Editing a nanobody against a Bryobacterales putative restriction endonuclease domain

A site that mixes exposed hydrophobic side chains with charged loops poses a double problem. A binder has to cover the greasy surface closely, yet any polar group it cuts off from water needs a new partner. The target here, a putative restriction endonuclease domain-containing protein from Bryobacterales, presents such a site to a 118-residue nanobody.

Target sequence: MDASDPDQYLRGAPELVIEVKSPSNTRRQLQELAALCLANGALEFWIVDPDASNVSVVRAEGSAVVYASGSCIPLAPFRGGELAVDEIFG

Starting nanobody: QVQLVETGGGLVQPGGSLKLSCAASGSSFRPGIMGWYRQAPGKQRELVATMLGSLPLISEDSVKGRFTISRDNAKNTVYLQMNSLKPEDTAVYYCNAITLRGGANSYWGQGTQVTVSS

This is the structural model for those sequences.
Amino acid sequence: MDASDPDQYLRGAPELVIEVKSPSNTRRQLQELAALCLANGALEFWIVDPDASNVSVVRAEGSAVVYASGSCIPLAPFRGGELAVDEIFG
Amino acid sequence: QVQLVETGGGLVQPGGSLKLSCAASGSSFRPGIMGWYRQAPGKQRELVATMLGSLPLISEDSVKGRFTISRDNAKNTVYLQMNSLKPEDTAVYYCNAITLRGGANSYWGQGTQVTVSS
Repeated sequence: MDASDPDQYLRGAPELVIEVKSPSNTRRQLQELAALCLANGALEFWIVDPDASNVSVVRAEGSAVVYASGSCIPLAPFRGGELAVDEIFG
Repeated sequence: QVQLVETGGGLVQPGGSLKLSCAASGSSFRPGIMGWYRQAPGKQRELVATMLGSLPLISEDSVKGRFTISRDNAKNTVYLQMNSLKPEDTAVYYCNAITLRGGANSYWGQGTQVTVSS
């Protein structure tokens, strides 16, 4: 139960849940967790994929958008502004 | 390989402040996640605060409003500003960094002791 385990998800405020994809959590499992979190008050659920170097953002209103290298993720419901995908993957 | 060096721990009275620093070195690319954990004697290590890129994420309800995480990308350094310190904050504080390029790899510092005591 530490951040060194890629199966552990990162939490922001209750409004934002972030999971890092790993060999031990499948896409289906992450989609199920996203549905649960969004039904219980999260505004967004992010899936960070270190192998594909992208972030999938699932929103409570039903949209899902994939952000890849060179793009920026809007942070409107949070602090505002944007987070560049390249800040995450280096 | 990423090497992490924590500084800023020490002894402080209740109500006081400390600022922890963690400098990352030894990699050609920046860790996407950096953060702070703490472990008090007899307790499990717990996440205190983390940054995803420049986005701060607060993990502990008991530290909300008192602790602030920030990052200096030019120095590849993450900070934890700890205000209104309480005896319950006494712990070893560990820096963690995760590189997210081509898989997730986690790195830990050796820890810095924070003691809040009258």

Every structure and every change in binding described here is predicted, and none is measured. Numbering runs sequentially along each chain and follows no antibody scheme. Target residues are always labelled as such, and all others belong to the binder.

At the start, L52, L55 and L57 of CDR2 cover a hydrophobic patch that includes target I18, W46, L75, L83 and I88, while S54 hydrogen bonds to target R79 and E87. In CDR3, L100 rests against target V20, P50, I88 and F89. Each trial edits the best design so far, called the template.

1. When you put A104->Q + S106->D into the binder, predicted affinity for the target rises. Both positions lie in CDR3. Q104 brushes target V20 and P50, as alanine does, and trades target P6 for K21. D106 settles against target A3, which serine only grazes. A closer fit at the edge of the site may explain the gain, though neither edit can be credited alone. This variant becomes the template.

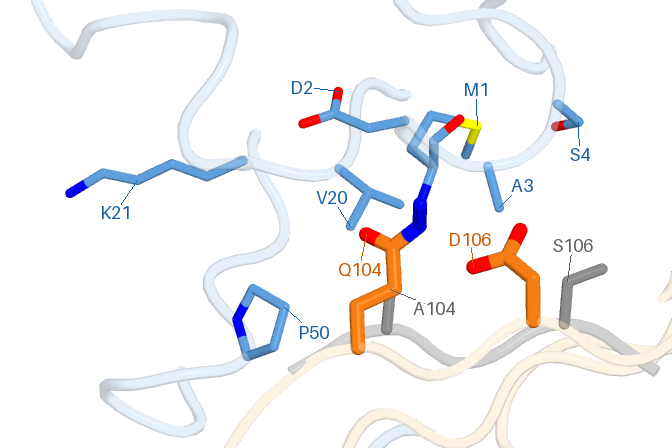
A104->Q + S106->D, with old side chains gray, new ones orange, and target residues, including A3, V20, K21 and P50, blue. The close-ups each come from a single predicted structure, whose polar contacts are dashed; the text follows the consensus of the predictions, so the two can differ.

2. Adding G53->D + Q104->S to the binder should make binding much weaker. S104 keeps the light contacts of glutamine, but in CDR2, D53 presses against target L83 and E87, bringing like charges together. R30 gains a salt bridge to target E87, while S54 loses its hydrogen bonds to that residue and its backbone bond to target R79. Crowding and repulsion probably both contribute. The template stays.

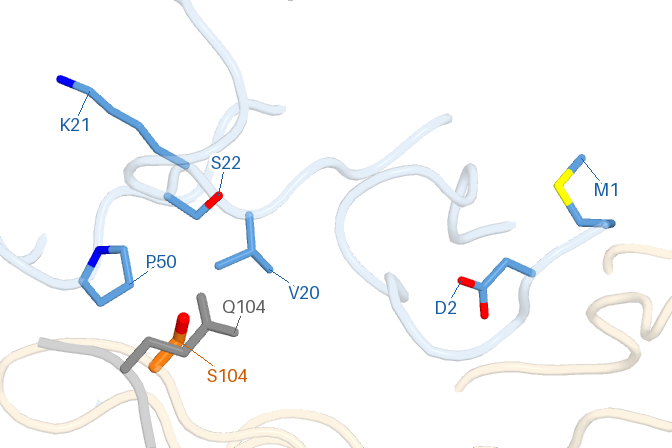
Q104->S near target V20, K21 and P50.

3. When introduced into this binder, L52->R + S54->G is predicted to impair binding severely. In the template, L52 nestles among target I18, W46 and I88, and S54 bonds to target R79 and E87. The variant cannot be placed reliably on the target. Burying a charge among hydrophobic groups while removing a bonding hydroxyl is a plausible cause. Neither edit is kept.

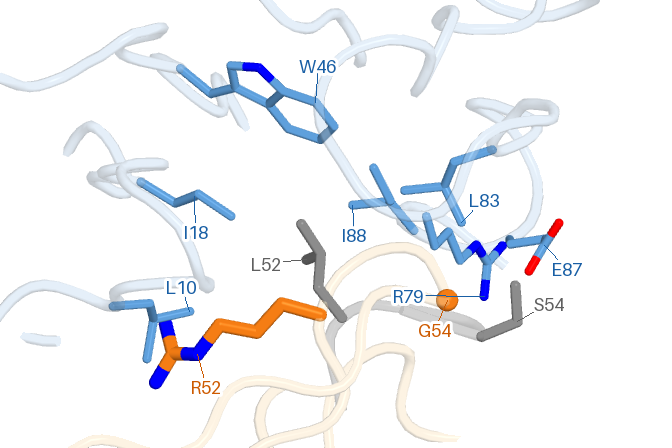
L52->R + S54->G, laid onto the template's pose, with target I18, W46, R79, E87 and I88.

4. The G53->P + D106->E variant is set against the template, and its computed binding is inferior. P53 leans on target L83 and E87, and E106 contacts target M1 in place of A3. The binder shifts: I33 takes over target I18 and I88 from L52, and S54 loses its backbone bond to target R79. That bond also disappears with D53, suggesting that the loop needs glycine's small size or flexibility. The template stands.

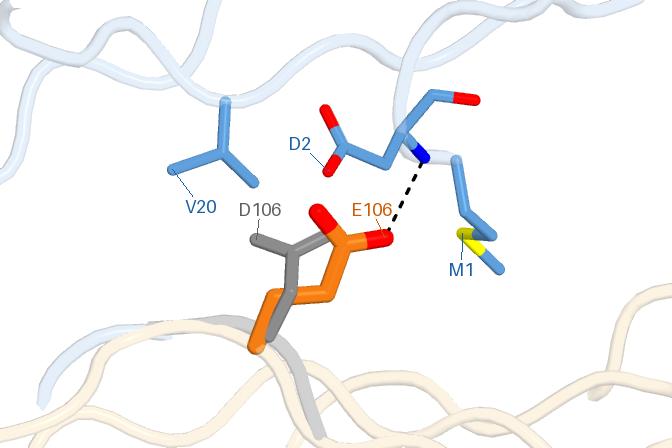
D106->E near target M1 and D2, with the old binder laid onto the new pose.

5. Once I33->A + L100->E is introduced, the nanobody is expected to become a far weaker binder. I33 in CDR1 only skims target L10 and V20, whereas L100 lies against target P50 and F89. No dependable bound structure emerges, but those nonpolar rings would offer a carboxylate little in return for the water it sheds. Both edits are dropped.

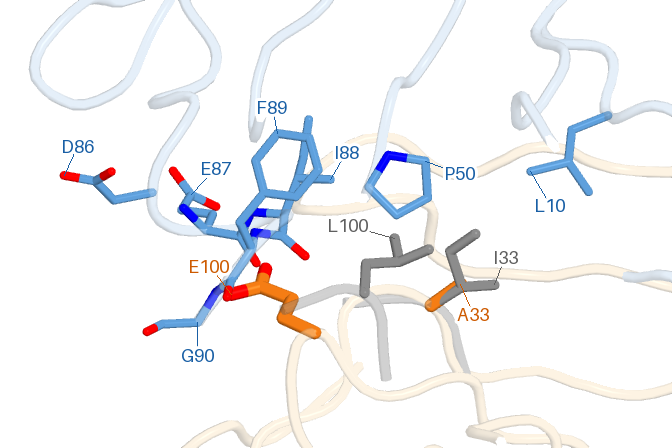
I33->A + L100->E, laid onto the template's pose, with target L10, P50, I88 and F89.

6. In terms of predicted binding, L55->V + G103->M makes the binder far inferior to the template. L55 spans target W46, L75, R79 and L83, but the shorter valine reaches only target L75. In CDR3, M103 gives up glycine's faint contact with target P50 and D51. The binder moves, drawing L52 off target I18 and I88. Lost hydrophobic coverage is a likely cost, and the template is unchanged.

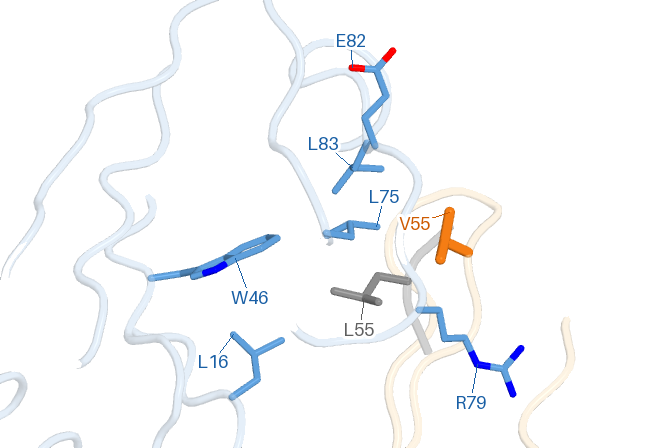
L55->V among target W46, L75, R79 and L83.

7. When you put S54->D + L57->I into the binder, modelled affinity falls. D54 forms a salt bridge with target R79 but loses serine's bonds to target E87. I57 touches target G12 and A13, giving up leucine's contact with target L10, R11 and I18, while Y37 gains a hydrogen bond to target R11. A hydroxyl can both donate and accept hydrogen bonds, so it may suit oppositely charged neighbours better than a carboxylate does. The template stays.

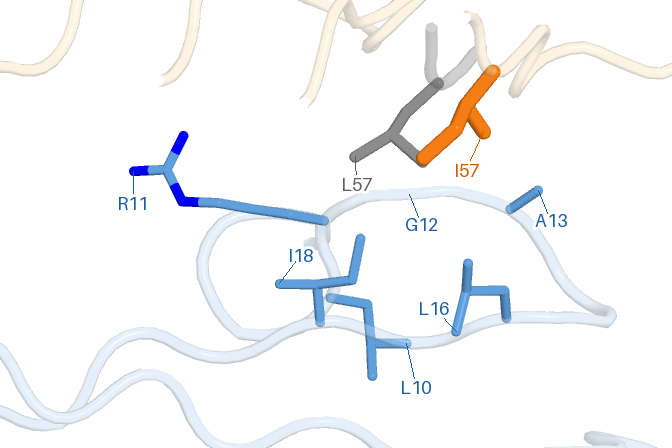
L57->I beside target L10, R11, G12, A13 and I18.

8. Adding S54->R + L100->Y should make binding far weaker, and the prediction settles on no clear complex. Arginine would put a long, positive side chain where serine bonds to target R79, itself positive. Tyrosine may be too bulky for leucine's place against target P50 and F89. Either could be responsible, and neither is kept.

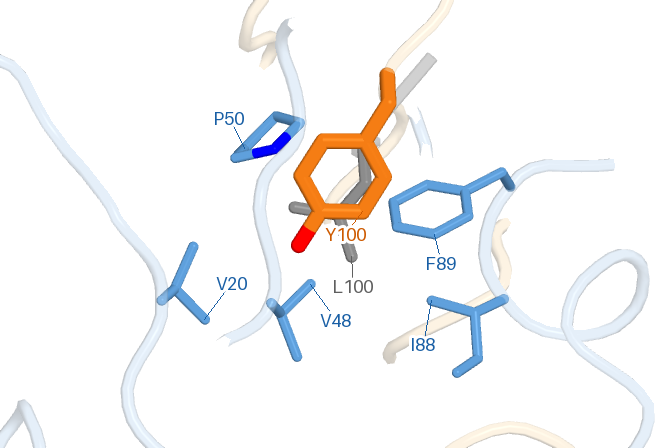
L100->Y with target V20, P50, I88 and F89.

9. When introduced into this binder, P56->I + G102->A impairs predicted binding. P56 in CDR2 grazes target R79, while I56 finds no lasting partner. In CDR3, A102 stays near target P50 but loses glycine's backbone-to-backbone hydrogen bond with it, and L100 also leaves that proline. Glycine may permit a loop shape that alanine resists, although losing the rigid P56 could matter too. The template stands.

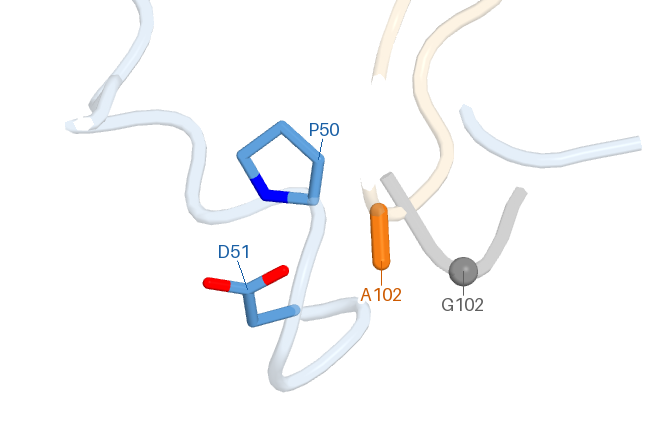
G102->A next to target P50 and D51.

10. The L52->I + I98->E variant is set against the template, and its computed binding is superior. I52 keeps leucine's partners, target I18, W46 and I88. In CDR3, I98 has no stable contact, whereas E98 lies along target R11 and forms a salt bridge with it. I33 now meets that arginine as well. The new charge pair is the most visible explanation, but the edits are not tested separately. Both pass into the new template.

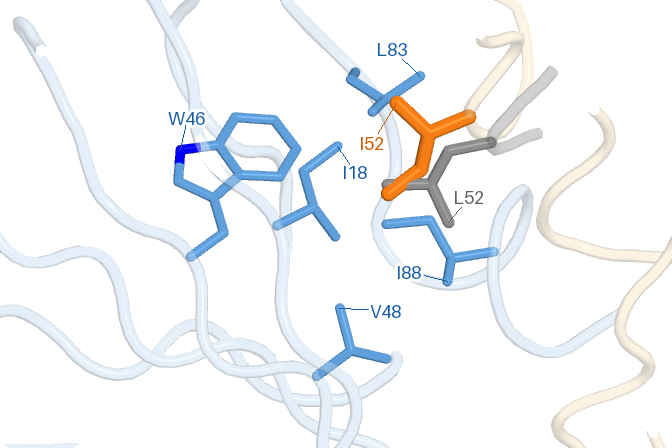
L52->I among target I18, W46, L83 and I88.

11. Once T50->K + L55->W is introduced, the nanobody is predicted to become a much weaker binder. T50 in CDR2 hydrogen bonds to the backbone of target G12, but K50 merely brushes target I18. W55 extends beyond leucine's partners, target L75 and R79, to target L16, W46, F78 and L83. The binder shifts, however, parting I52 from target W46, and I33 and L47 from target R11. Wider contact at one position apparently cannot repay losses elsewhere. Both edits are dropped.

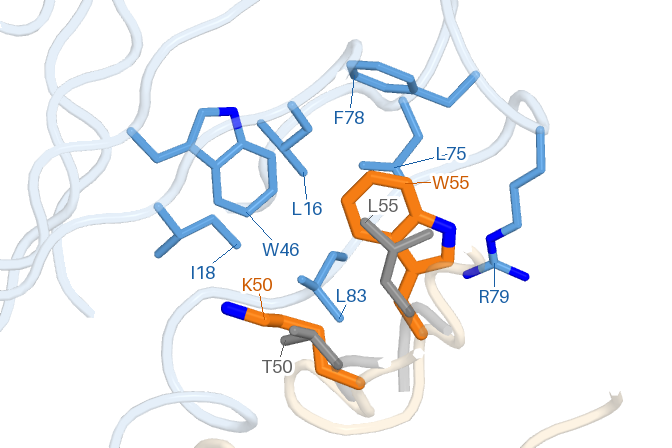
T50->K + L55->W with target L16, I18, W46, L75 and F78.

12. In terms of binding the target, L55->Y + L57->F presumably makes the binder far inferior to the template, with no trustworthy complex predicted. L55 normally meets target L75 and R79, and L57 meets target G12 and L16. Aromatic rings are also hydrophobic, but they are larger and flatter, so shape may be the obstacle. The template is unchanged.

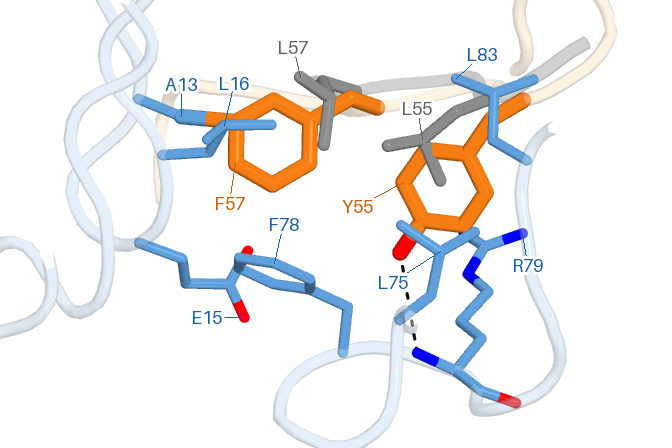
L55->Y + L57->F near target A13, L16, L75 and R79.

13. When you put I52->L + S59->Y into the binder, predicted affinity falls sharply. L52 retains contact with target I18, W46 and I88. Farther along CDR2, Y59 loses serine's hydrogen bond to the backbone of target G12 and gains no steady partner. The binder repositions, T50 loses its own bond to that backbone, and I33 and L47 leave target R11. Since earlier templates accommodate L52, tyrosine is the likelier cause. Neither edit is kept.

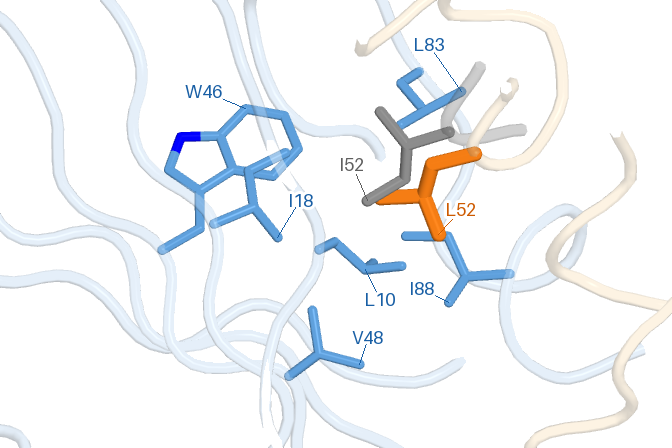
I52->L among target I18, W46, V48 and I88.

14. Adding R30->Y + G32->Q is expected to make binding much weaker. In the template's CDR1, R30 has no persistent target contact and G32 lightly touches target E87 and I88. The variant's placement is uncertain, so there are no new contacts to explain the loss, but glutamine may need room that glycine does not. The template stays.

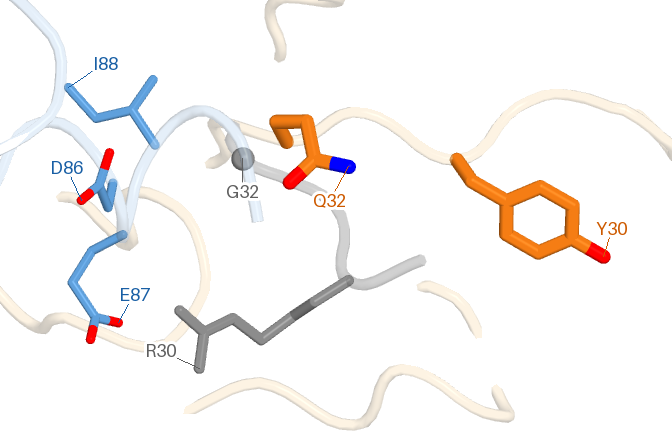
R30->Y + G32->Q near target D86, E87 and I88.

15. When introduced into this binder, G32->M + D106->E greatly impairs computed binding and leaves no reliable bound arrangement. Methionine adds bulk near target E87 and I88. D106 hydrogen bonds to target Y9 in this template, and glutamate's extra carbon could spoil that geometry despite preserving the charge. Both edits are dropped.

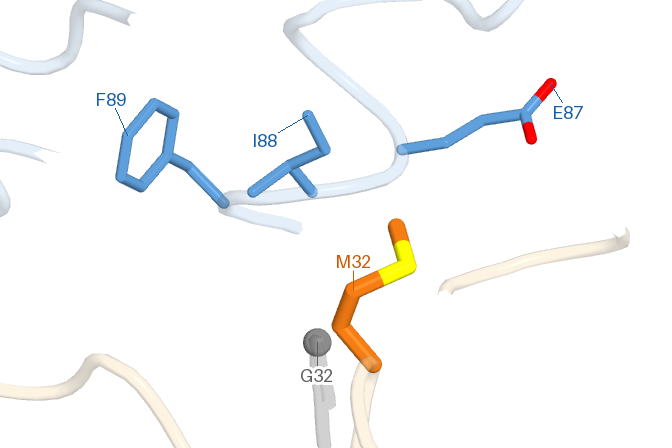
G32->M beside target E87, I88 and F89.

16. The G32->E + N96->G variant is set against the template, and its predicted binding is far inferior. Its position on the target is unresolved, but E32 would bring both bulk and like charge toward target E87. N96 in CDR3 makes no steady target contact, so any effect of glycine there is probably indirect, perhaps through a looser loop. The template stands.

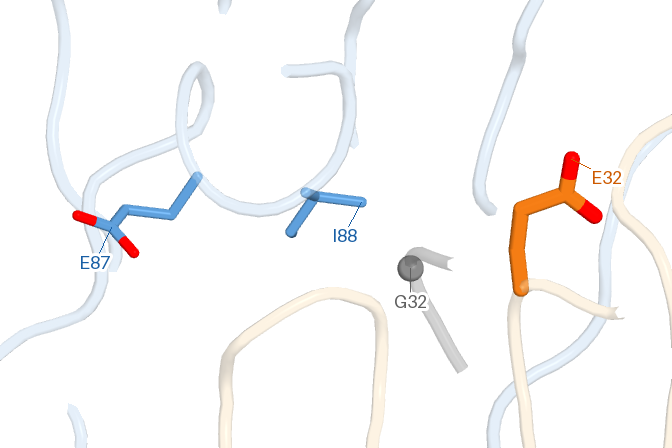
G32->E beside target E87 and I88.

17. Once G32->S + L57->A is introduced, the nanobody is modelled as a far weaker binder, without a convincing complex. Alanine removes most of the side chain that covers target G12 and L16, and even serine may crowd target E87 and I88. Every replacement of G32 tried fares poorly, which points to a need for glycine, although each comes with another edit. The template is unchanged.

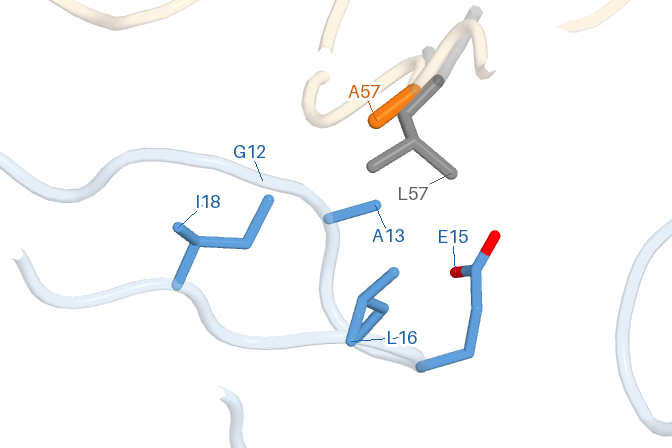
L57->A, laid onto the template's pose, with target G12, A13, L16 and I18.

18. In terms of expected binding, I33->L + R101->L makes the binder far inferior to the template. I33 rests on target R11, and R101 in CDR3 just reaches target F89 and G90. The variant cannot be positioned with confidence, and these modest contacts do not explain so large a loss. Neither edit is kept.

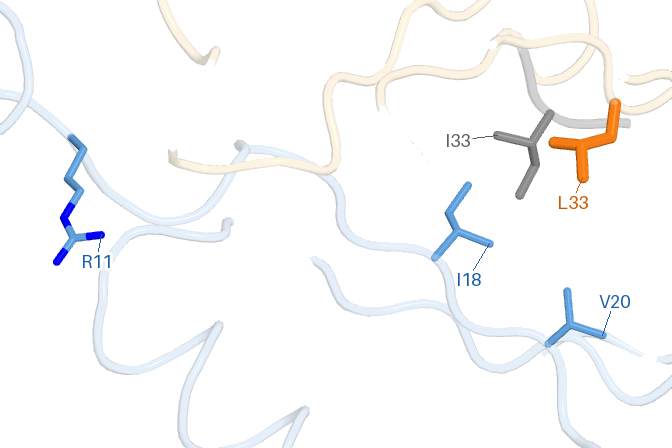
I33->L near target R11, I18 and V20.

19. When you put S54->I + S59->Y into the binder, computed affinity falls steeply, and no credible bound structure results. Isoleucine lacks the hydroxyl that S54 offers target E87, and tyrosine is probably too long to reproduce the bond from S59 to the backbone of target G12. The template stays.

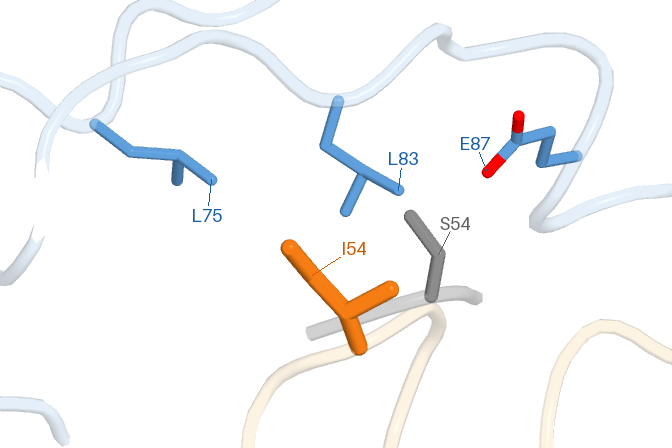
S54->I with target L75, L83 and E87.

The best design overall is the template from trial 10, which carries L52->I + I98->E + A104->Q + S106->D. It is predicted to bind far better than the starting nanobody, and its interface is modelled with confidence.

Final nanobody: QVQLVETGGGLVQPGGSLKLSCAASGSSFRPGIMGWYRQAPGKQRELVATMIGSLPLISEDSVKGRFTISRDNAKNTVYLQMNSLKPEDTAVYYCNAETLRGGQNDYWGQGTQVTVSS

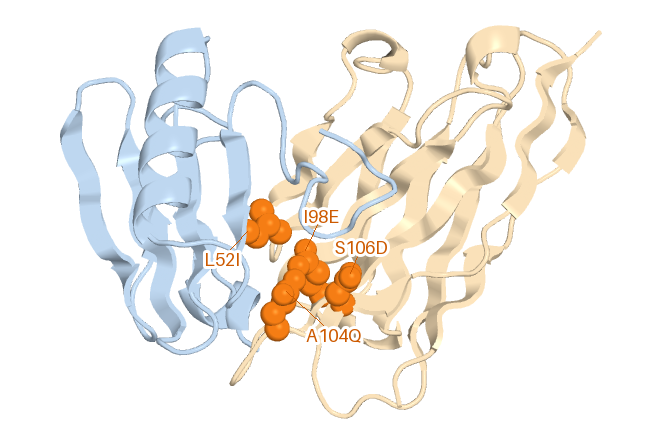
The whole final complex, with the target pale blue, the binder pale orange, and side chains that differ from the start as orange spheres.

For this target, the predictions favor medium-sized aliphatic side chains over the hydrophobic surface. I52 covers target I18, W46 and I88; L55 meets target L75 and R79; L57 meets target G12 and L16; and L100 lies on target V20, P50 and F89, with Q104 also against target V20.

Around this core, they favor small hydroxyl side chains and complementary charges. S54 bonds to target R79 and E87, while T50 and S59 hold the backbone of target G12. E98 pairs with target R11, which I33 and L47 flank, and K64 pairs with target E15. D106 bonds to target Y9, where the framework aromatics Y37 and W108 also rest.

Because edits come in pairs, lessons about single positions remain inferences. With that caution, the predictions favor keeping glycine at binder positions 32, 53 and 102. They also favor avoiding charges on the hydrophobic patch, acids beside target E87, aromatic or shortened replacements for the contact leucines, and bulky side chains in place of the hydrogen-bonding serines and threonine.